A phenylalanine on a target helix is the most distinctive feature of this site: a greasy aromatic ring with a glutamate and a lysine close behind it in sequence. The target is a PD(D/E)XK endonuclease domain-containing protein from the FCB group of bacteria, and the binder is an 85-residue minibinder built largely from helices. Every structure and every shift in binding described here comes from computation; none was measured.

Target sequence: MGNNNKQLGRVGELMVCFELEKLGYNTSLVDAEGYDIVVNVLNKPLRLQVKSSSTTDKKSAKGGKPRYNFSTSVGRVKRKLTKEDTDIVALASIRQQRILFKNVSEITGPTTKISEAHFYEPNITKDSFERCLSCLD

Starting binder sequence: MSEEDEEIEREIAELEEEFEELVEELERNGDDEEDIRLDRRAYEQIMQMVEQMIQEGITDRSAIRSAVRLYVMMVLALQKFDRNQ

Backbone model:
């Protein structure tokens, strides 16, 4: 359990850093409570928390579309992420190698379910990050 | 083939040599009990990515090197994760 989840988290953190640096942003992996990455945008440091998933739930009895289940929480009590923790949450599909970025204000609970279909959109990583930048408080 | 294309190809070949040394360093410093190495397809993807970055205007060599380093680290970490499934 712990070694496999730790490895998956590491892959996701590296994937987010890689994808953002491929787009020309500078990133730093950090060991902070509440976030994993600092990305500098126009000399403003933004905090990112990465949540990774490699599998979807496929057992819908009604034929529903598969969804990733992301733990959008922090700490041992798994409370919901807030602006005190991070600015942006990166929901990384390891299997599809794509990232859905969300402002932390869009996180409504300690779990966030995202349809697999979102991660088939080829530009979701770039487009969702740019949307977060345009909506910063 | 135009002179601009030849210059781009020469730049890419020079970067490829530099990245082969970087990849060997990262593979050597891996914390695995078994060697995990990038295959030829991964090298081709690195150079395609570098070419695309240059075409999109990201030409700073330090930025390209950072992206390549992260890609290699990500791929090696993913291979380790897949091996342990």
């Amino acid at each position: 359990m712990g070694n496999n989840n730790k490895q998956l988290g590491r892959v996701g953190e590296l994937m987010v850093c890689f994808e953002l640096e491929k787009l020309g942003y500078n990133t730093s992996l950090v060991d902070a409570e509440g976030y994993d990455i600092v990305v500098n945008v126009l000399n403003k440091p933004l905090r990112l928390q990465v949540k990774s998933s490699s599998t979807t739930d496929k057992k819908s009895a009604k034929g529903g579309k598969p969804r990733y289940n992301f733990s959008t929480s922090v700490g041992r009590v798994k409370r919901k992420l807030t602006k005190e923790d991070t600015d942006i949450v990166a929901l990384a599909s390891i299997r599809q190698q794509r990232i859905l970025f969300k402002n932390v204000s869009e996180i409504t609970g300690p779990t966030t379910k995202i349809s697999e279909a979102h991660f088939y959109e080829p530009n979701i990583t770039k487009d969702s990050f740019e949307r977060c930048l345009s909506c910063l408080d | 083939m135009s002179e601009e294309d030849e210059e781009i190809e020469r730049e890419i070949a020079e970067l490829e040599e530099e990245f082969e040394e970087l990849v060997e360093e990262l593979e050597r410093n891996g914390d695995d009990e078994e060697d995990i190495r990038l295959d030829r397809r991964a090298y081709e993807q690195i150079m395609q990515m570098v070419e695309q970055m240059i075409q999109e205007g990201i030409t700073d060599r330090s930025a390209i090197r950072s992206a390549v380093r992260l890609y290699v680290m990500m791929v090696l970490a993913l291979q380790k994760f897949d091996r342990n499934q």

That phenylalanine is target F18. Around it lie L14, M15, C17, E21 and K22, with V11, L8, Q7 and N4 further back along the chain. The binder covers this strip mainly with its third helix. L70, Y71 and M74 pack against F18, M73 against L14, L78 against V11, and F81 against N4, Q7 and L8. S66 hydrogen-bonds to E21, N84 to Q7 and Q85 to N4. From the second helix, M49 reaches F18 and K22, and M53 reaches K22. This starting binder is the first baseline.

## Mutant 1: M53L + A67G + L78Y

M53 packs on target K22, A67 lightly grazes F18, E21 and K22, and L78 packs on V11. The three edits together underperform the baseline by a wide margin in silico, so the baseline stays. The model settles on no trustworthy placement, leaving no new contacts to read. One possible factor is L78Y, which brings extra bulk and a polar hydroxyl to a spot where leucine meets greasy V11.

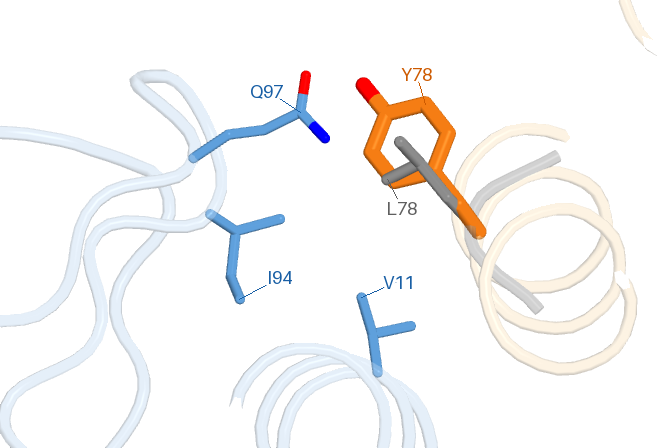
L78Y, with the old side chain in gray, the new one in orange and target residues V11, I94 and Q97 in blue. These views use one predicted model apiece and draw its polar contacts as dashes; the text goes by what most predictions agree on, which may be fewer bonds.

## Mutant 2: S66H + L70A + Y71K + K80S

Here S66 gives up its hydrogen bond to E21, L70 its packing on C17, F18 and E21, and Y71 its packing on F18, while K80 only brushes Q7. Predicted affinity falls steeply, and the baseline is unchanged. Again the complex has no reliable modelled arrangement. Y71K may contribute, since it replaces an aromatic ring facing F18 with a charged chain.

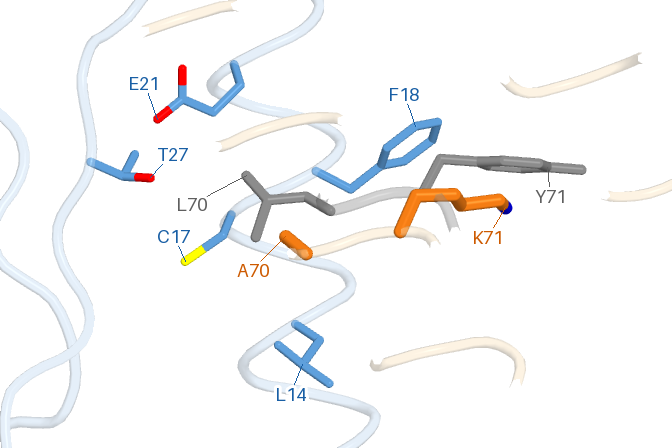
L70A and Y71K beside target residues L14, C17, F18, E21 and T27.

## Mutant 3: A67N + M73I

A67 sits lightly against F18, E21 and K22, and M73 packs on L14. This pair comes out far behind in the prediction, and neither edit is kept. The interface is not confidently modelled, so the cause stays open. A67N perhaps matters because it puts a larger, polar side chain where a small one sits close to the target.

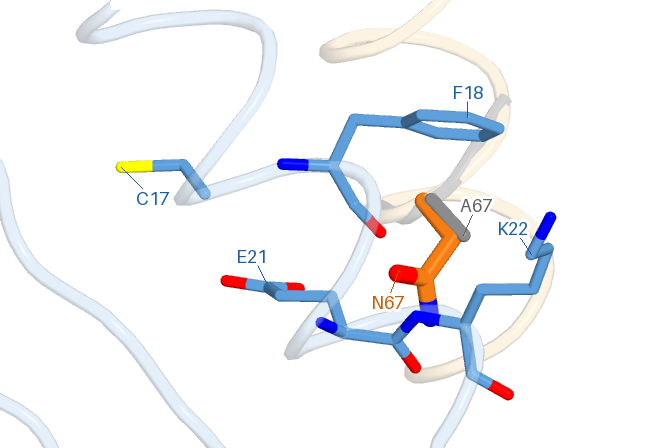
A67N, laid onto the earlier design's pose, near target residues C17, F18, E21 and K22.

## Mutant 4: S66R + M74F + F81W

S66 holds E21 by a hydrogen bond, M74 packs on L14, M15 and F18, and F81 covers N4, Q7 and L8. Together the edits outperform the baseline in silico, and all three carry forward. R66 now forms a salt bridge with E21 and hydrogen bonds to N26 and to the backbone of T27. F74 packs on V11, L14, M15 and Q97, while W81 keeps the contacts of F81. Arginine's positive charge opposite E21 is a likely contributor, though the trial does not separate the three edits.

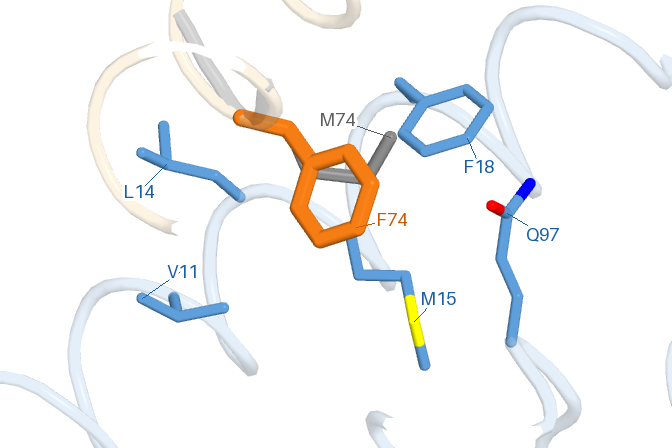
M74F among target residues V11, L14, M15, F18 and Q97.

## Mutant 5: M49F + L70N + K80T + W81N

In the new baseline, M49 still packs on F18 and K22, L70 on C17, F18 and E21, and W81 on N4, Q7 and L8; K80 just reaches Q7. The set is predicted to be neutral, and the baseline is retained. F49 preserves both old contacts, but N70 loses E21 and N81 keeps only Q7. R66's bond to N26 and N84's bond to Q7 also vanish. The contacts do not explain why these losses cost so little.

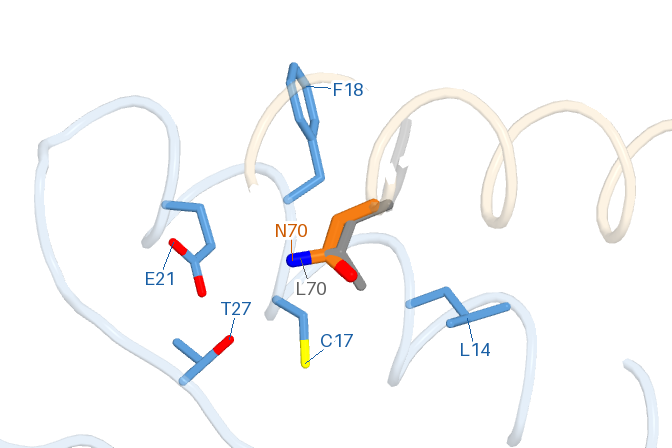
L70N beside target residues L14, C17, F18, E21 and T27.

## Mutant 6: R66E + L70I + K80P

R66 carries the salt bridge to E21 and the bonds to N26 and T27; L70 packs on C17, F18 and E21; K80 touches Q7 faintly. The combination is predicted to impair binding severely, and the baseline holds. No dependable interface emerges from the modelling. R66E probably hurts, because it sets a negative charge against the negative charge of E21.

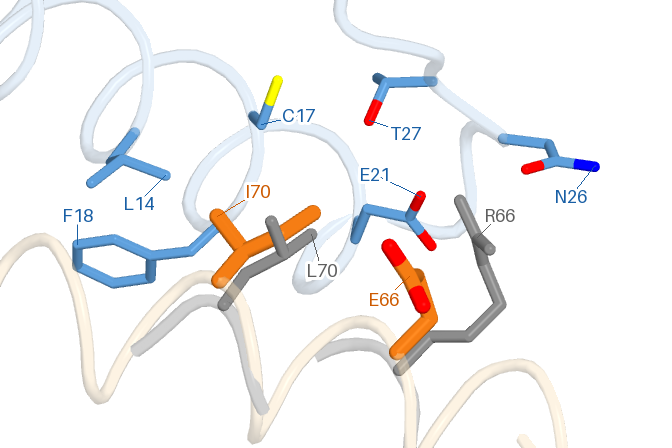
L70I and R66E, laid onto the earlier design's pose, near target residues L14, C17, F18, E21, N26 and T27.

## Mutant 7: L15M + K80L

L15, on the binder's first helix, has no steady contact with the target, and K80 only skims Q7. Predicted affinity is essentially flat, so the baseline does not move. M15 still makes no steady contact, and L80 touches Q7 as lightly as lysine did. With so little contact at either position, a small effect is unsurprising.

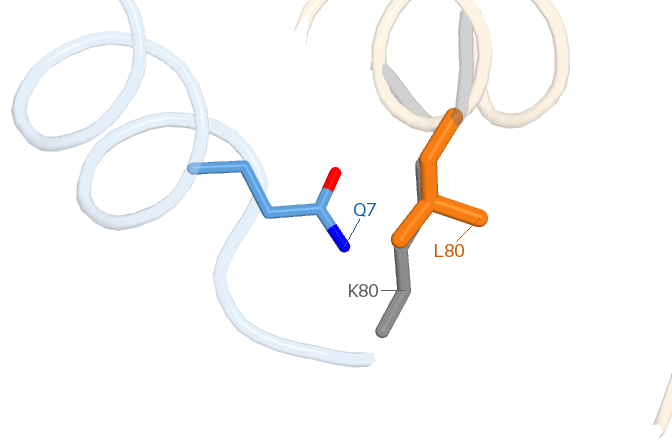
K80L beside target residue Q7.

## Mutant 8: I58P + F74Y + L78D + K80D

I58, in the loop before helix 3, lightly touches K22, L23 and G24. F74 packs on V11, L14, M15 and Q97, L78 packs on V11, and K80 grazes Q7. This mutant falls far behind the baseline in the prediction and is set aside. The binder shifts on the target, P58 loses its contacts, and M49 no longer packs on K22. Y74 keeps its neighbors and D80 gains a hydrogen bond to Q7, but D78 only skims V11 and I94. A charged aspartate against greasy V11 is a plausible weak point.

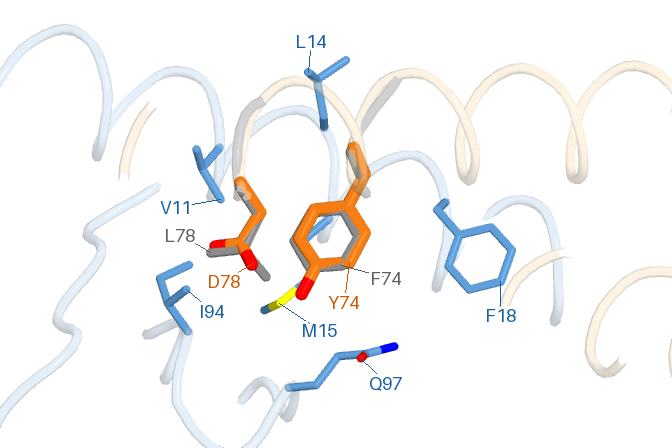
F74Y and L78D near target residues V11, L14, M15, F18, I94 and Q97.

## Mutant 9: L70I + Y71F + F74P

L70 packs on C17, F18 and E21, Y71 on F18, and F74 on V11, L14, M15 and Q97. The trio is predicted to be strongly deleterious, and the baseline survives. The model cannot place the binder with confidence. F74P is a reasonable suspect, because proline disrupts helices and this position lies within helix 3.

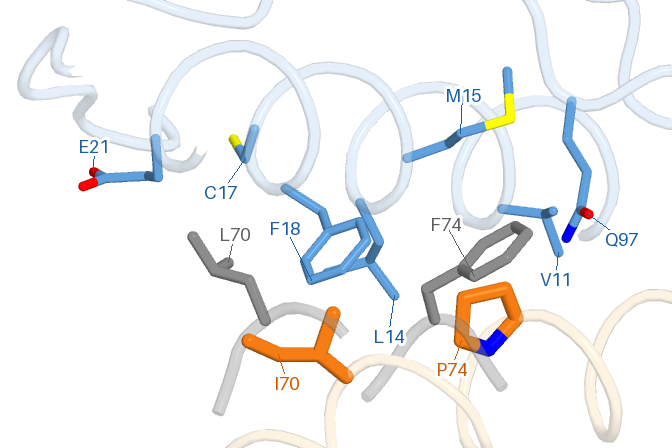
F74P and L70I near target residues V11, L14, M15, C17, F18, E21 and Q97.

## Mutant 10: I58V + A67S + L78W + Q85Y

I58 rests lightly on K22, L23 and G24, A67 now packs on E21, L78 packs on V11, and Q85 brushes N4. Together these edits underperform markedly in silico, and none is adopted. Yet several contacts look richer: S67 bonds to the backbone of E21, W78 packs on V11 and I94, and Y85 packs on N3. W81 bonds to the backbone of N4 but stops packing on it, V58 loses its light contacts, and N84 drops its bond to Q7. This mixed picture does not account for so large a drop.

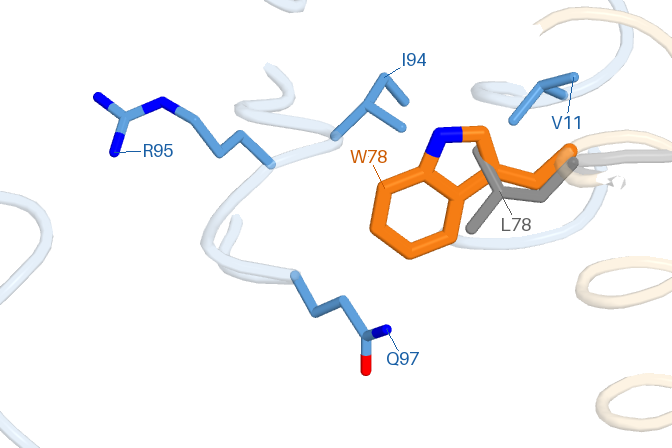
L78W among target residues V11, I94, R95 and Q97.

## Mutant 11: S2P + Y71F

S2 lies in the binder's first loop, without steady target contact, while Y71 packs on F18. The prediction puts this mutant level with the baseline, which therefore stays. P2 remains clear of the target and F71 still packs on F18. The tyrosine hydroxyl seems to add little here, as the aromatic ring alone preserves the contact.

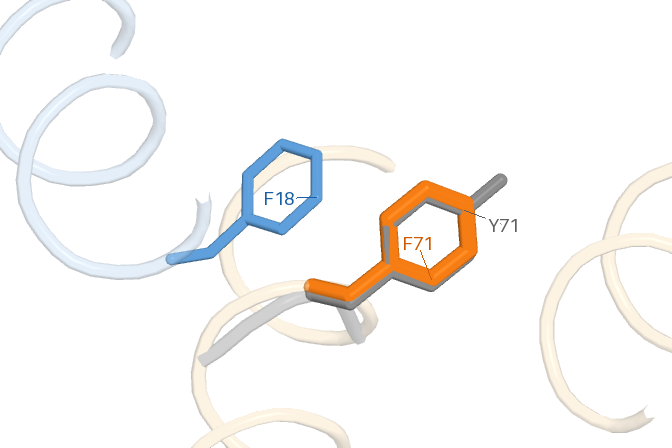
Y71F facing target residue F18.

## Mutant 12: L70A + M73K

L70 packs on C17, F18 and E21, and M73 packs on L14. The pair comes out ahead in the prediction, and both edits join the baseline. A70 still packs on F18 and E21 but releases C17, K73 only grazes L14, and W81 trades N4 for V11. The gain comes despite less direct packing at both edited positions, so the contacts do not explain it, and neither edit can claim it alone.

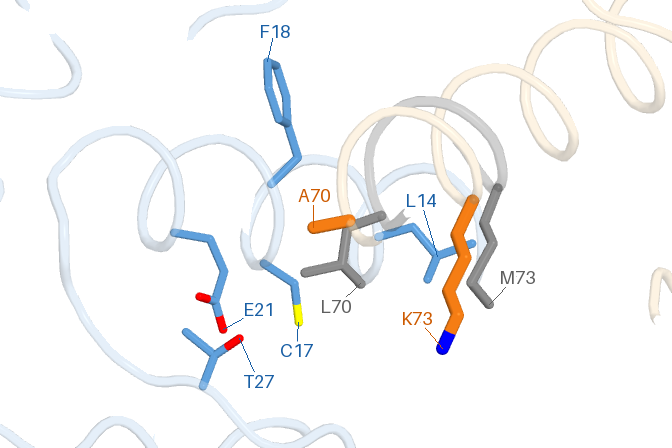
L70A and M73K beside target residues L14, C17, F18, E21 and T27.

## Mutant 13: F19L + R40E + D82R

F19 on helix 1, R40 on helix 2 and D82 on helix 3 all lack steady target contact. Changing them is predicted to be neutral, and the baseline stands. L19 and E40 remain uninvolved, while R82 lightly reaches Q97, perhaps too faint a touch to matter.

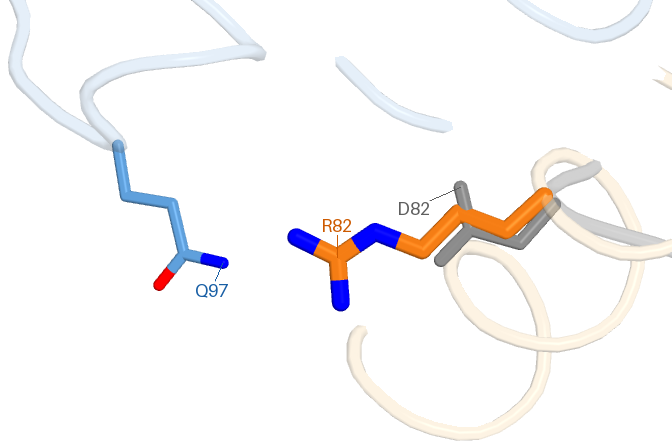
D82R beside target residue Q97.

## Mutant 14: Y71N + F74I + N84K

Y71 packs on F18, F74 now spans V11, L14, M15, F18 and Q97, and N84 hydrogen-bonds to Q7. Predicted affinity drops sharply, and the baseline remains. No credible interface is left to inspect. Y71N and F74I each remove an aromatic ring from around F18, which is a likely part of the loss.

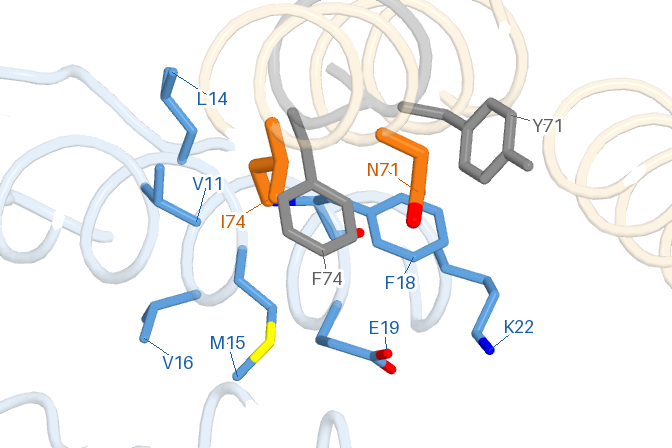
F74I and Y71N, laid onto the earlier design's pose, near target residues V11, L14, M15, V16, F18, E19 and K22.

## Mutant 15: L22I + D31R + I58E + A67V

L22 and D31 make no steady target contact; I58 now packs on L23, and A67 packs on E21. The group is predicted to impair binding heavily, and the baseline is kept. V67 adds F18 to its contacts and A77 picks up V11, but E58 loses L23 and M53 loses K22. Charged glutamate is a poor substitute for isoleucine beside greasy L23, which may be part of the problem.

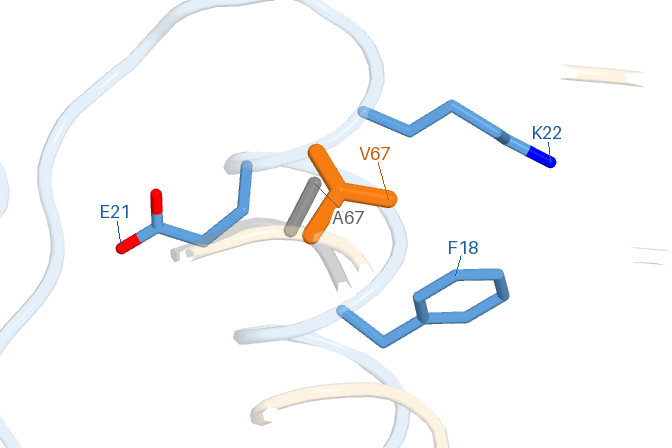
A67V near target residues F18, E21 and K22.

## Mutant 16: M49V + Y71F + K80L + D82R

M49 packs on F18 and K22, Y71 on F18, K80 barely meets Q7, and D82 has no steady contact. This set outperforms the baseline in silico, and all four edits are carried forward. V49 and F71 keep the old contacts, L80 now packs on Q7, and R82 skims Q97. Elsewhere, Q52 bonds to K22 and E56 forms a salt bridge with K126, a pairing of opposite charges that may help. The last three edits each appeared in earlier neutral mutants, but that does not isolate M49V as the cause.

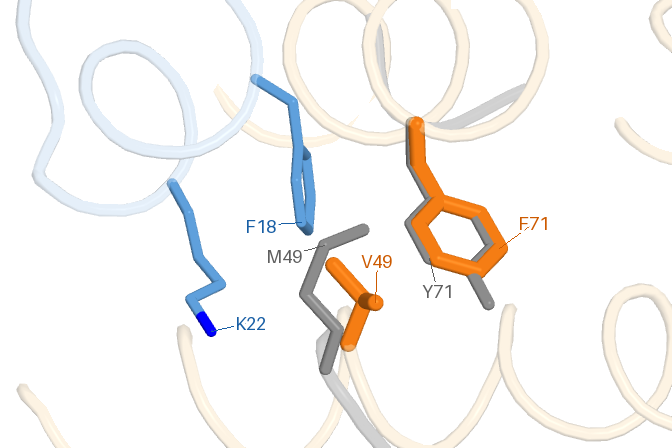
M49V and Y71F near target residues F18 and K22.

## What this target wants

The best design is the last mutant, predicted to be far better than the starting binder.

Final binder sequence: MSEEDEEIEREIAELEEEFEELVEELERNGDDEEDIRLDRRAYEQIMQVVEQMIQEGITDRSAIRRAVRAFVKFVLALQLWRRNQ

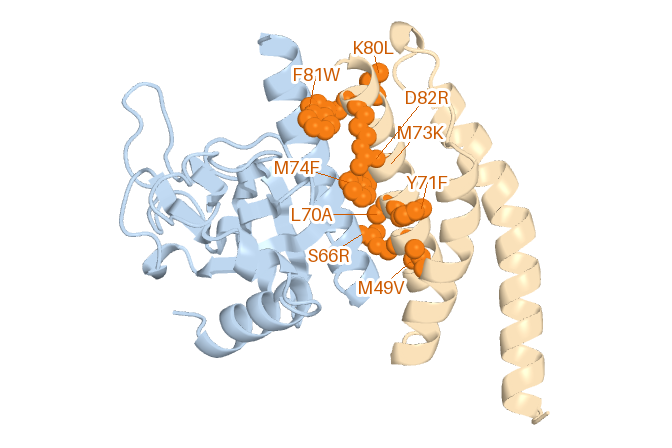
The whole final complex, with the target in pale blue, the binder in pale orange and the side chains that differ from the start as orange spheres.

The predictions favor an aromatic face on helix 3. At 71, phenylalanine serves as well as tyrosine against F18, while the mutants carrying lysine or asparagine there fare badly. At 74, phenylalanine sits in every improved design from its arrival onward; mutants with tyrosine, proline or isoleucine all fall, always alongside other edits. Position 66 favors arginine, whose charge suits E21; histidine and glutamate appear only in failures.

Position 78 is best left as leucine against V11, and 67 as alanine near E21, since every mutant altering either one falls far behind. The same holds for isoleucine at 58, near L23. These warnings are provisional, because none of those edits was tried alone. Position 70 is less clear: alanine features in both a failure and a gain, and asparagine in a neutral result. Tryptophan at 81 covers Q7, L8 and V11, yet asparagine there came at no clear predicted cost.

On helix 2, a greasy residue at 49 suits F18 and K22, and acidic E56 can pair with K126. What the predictions most advise against is a negative charge facing E21, a charged side chain against V11 or F18, and proline within helix 3.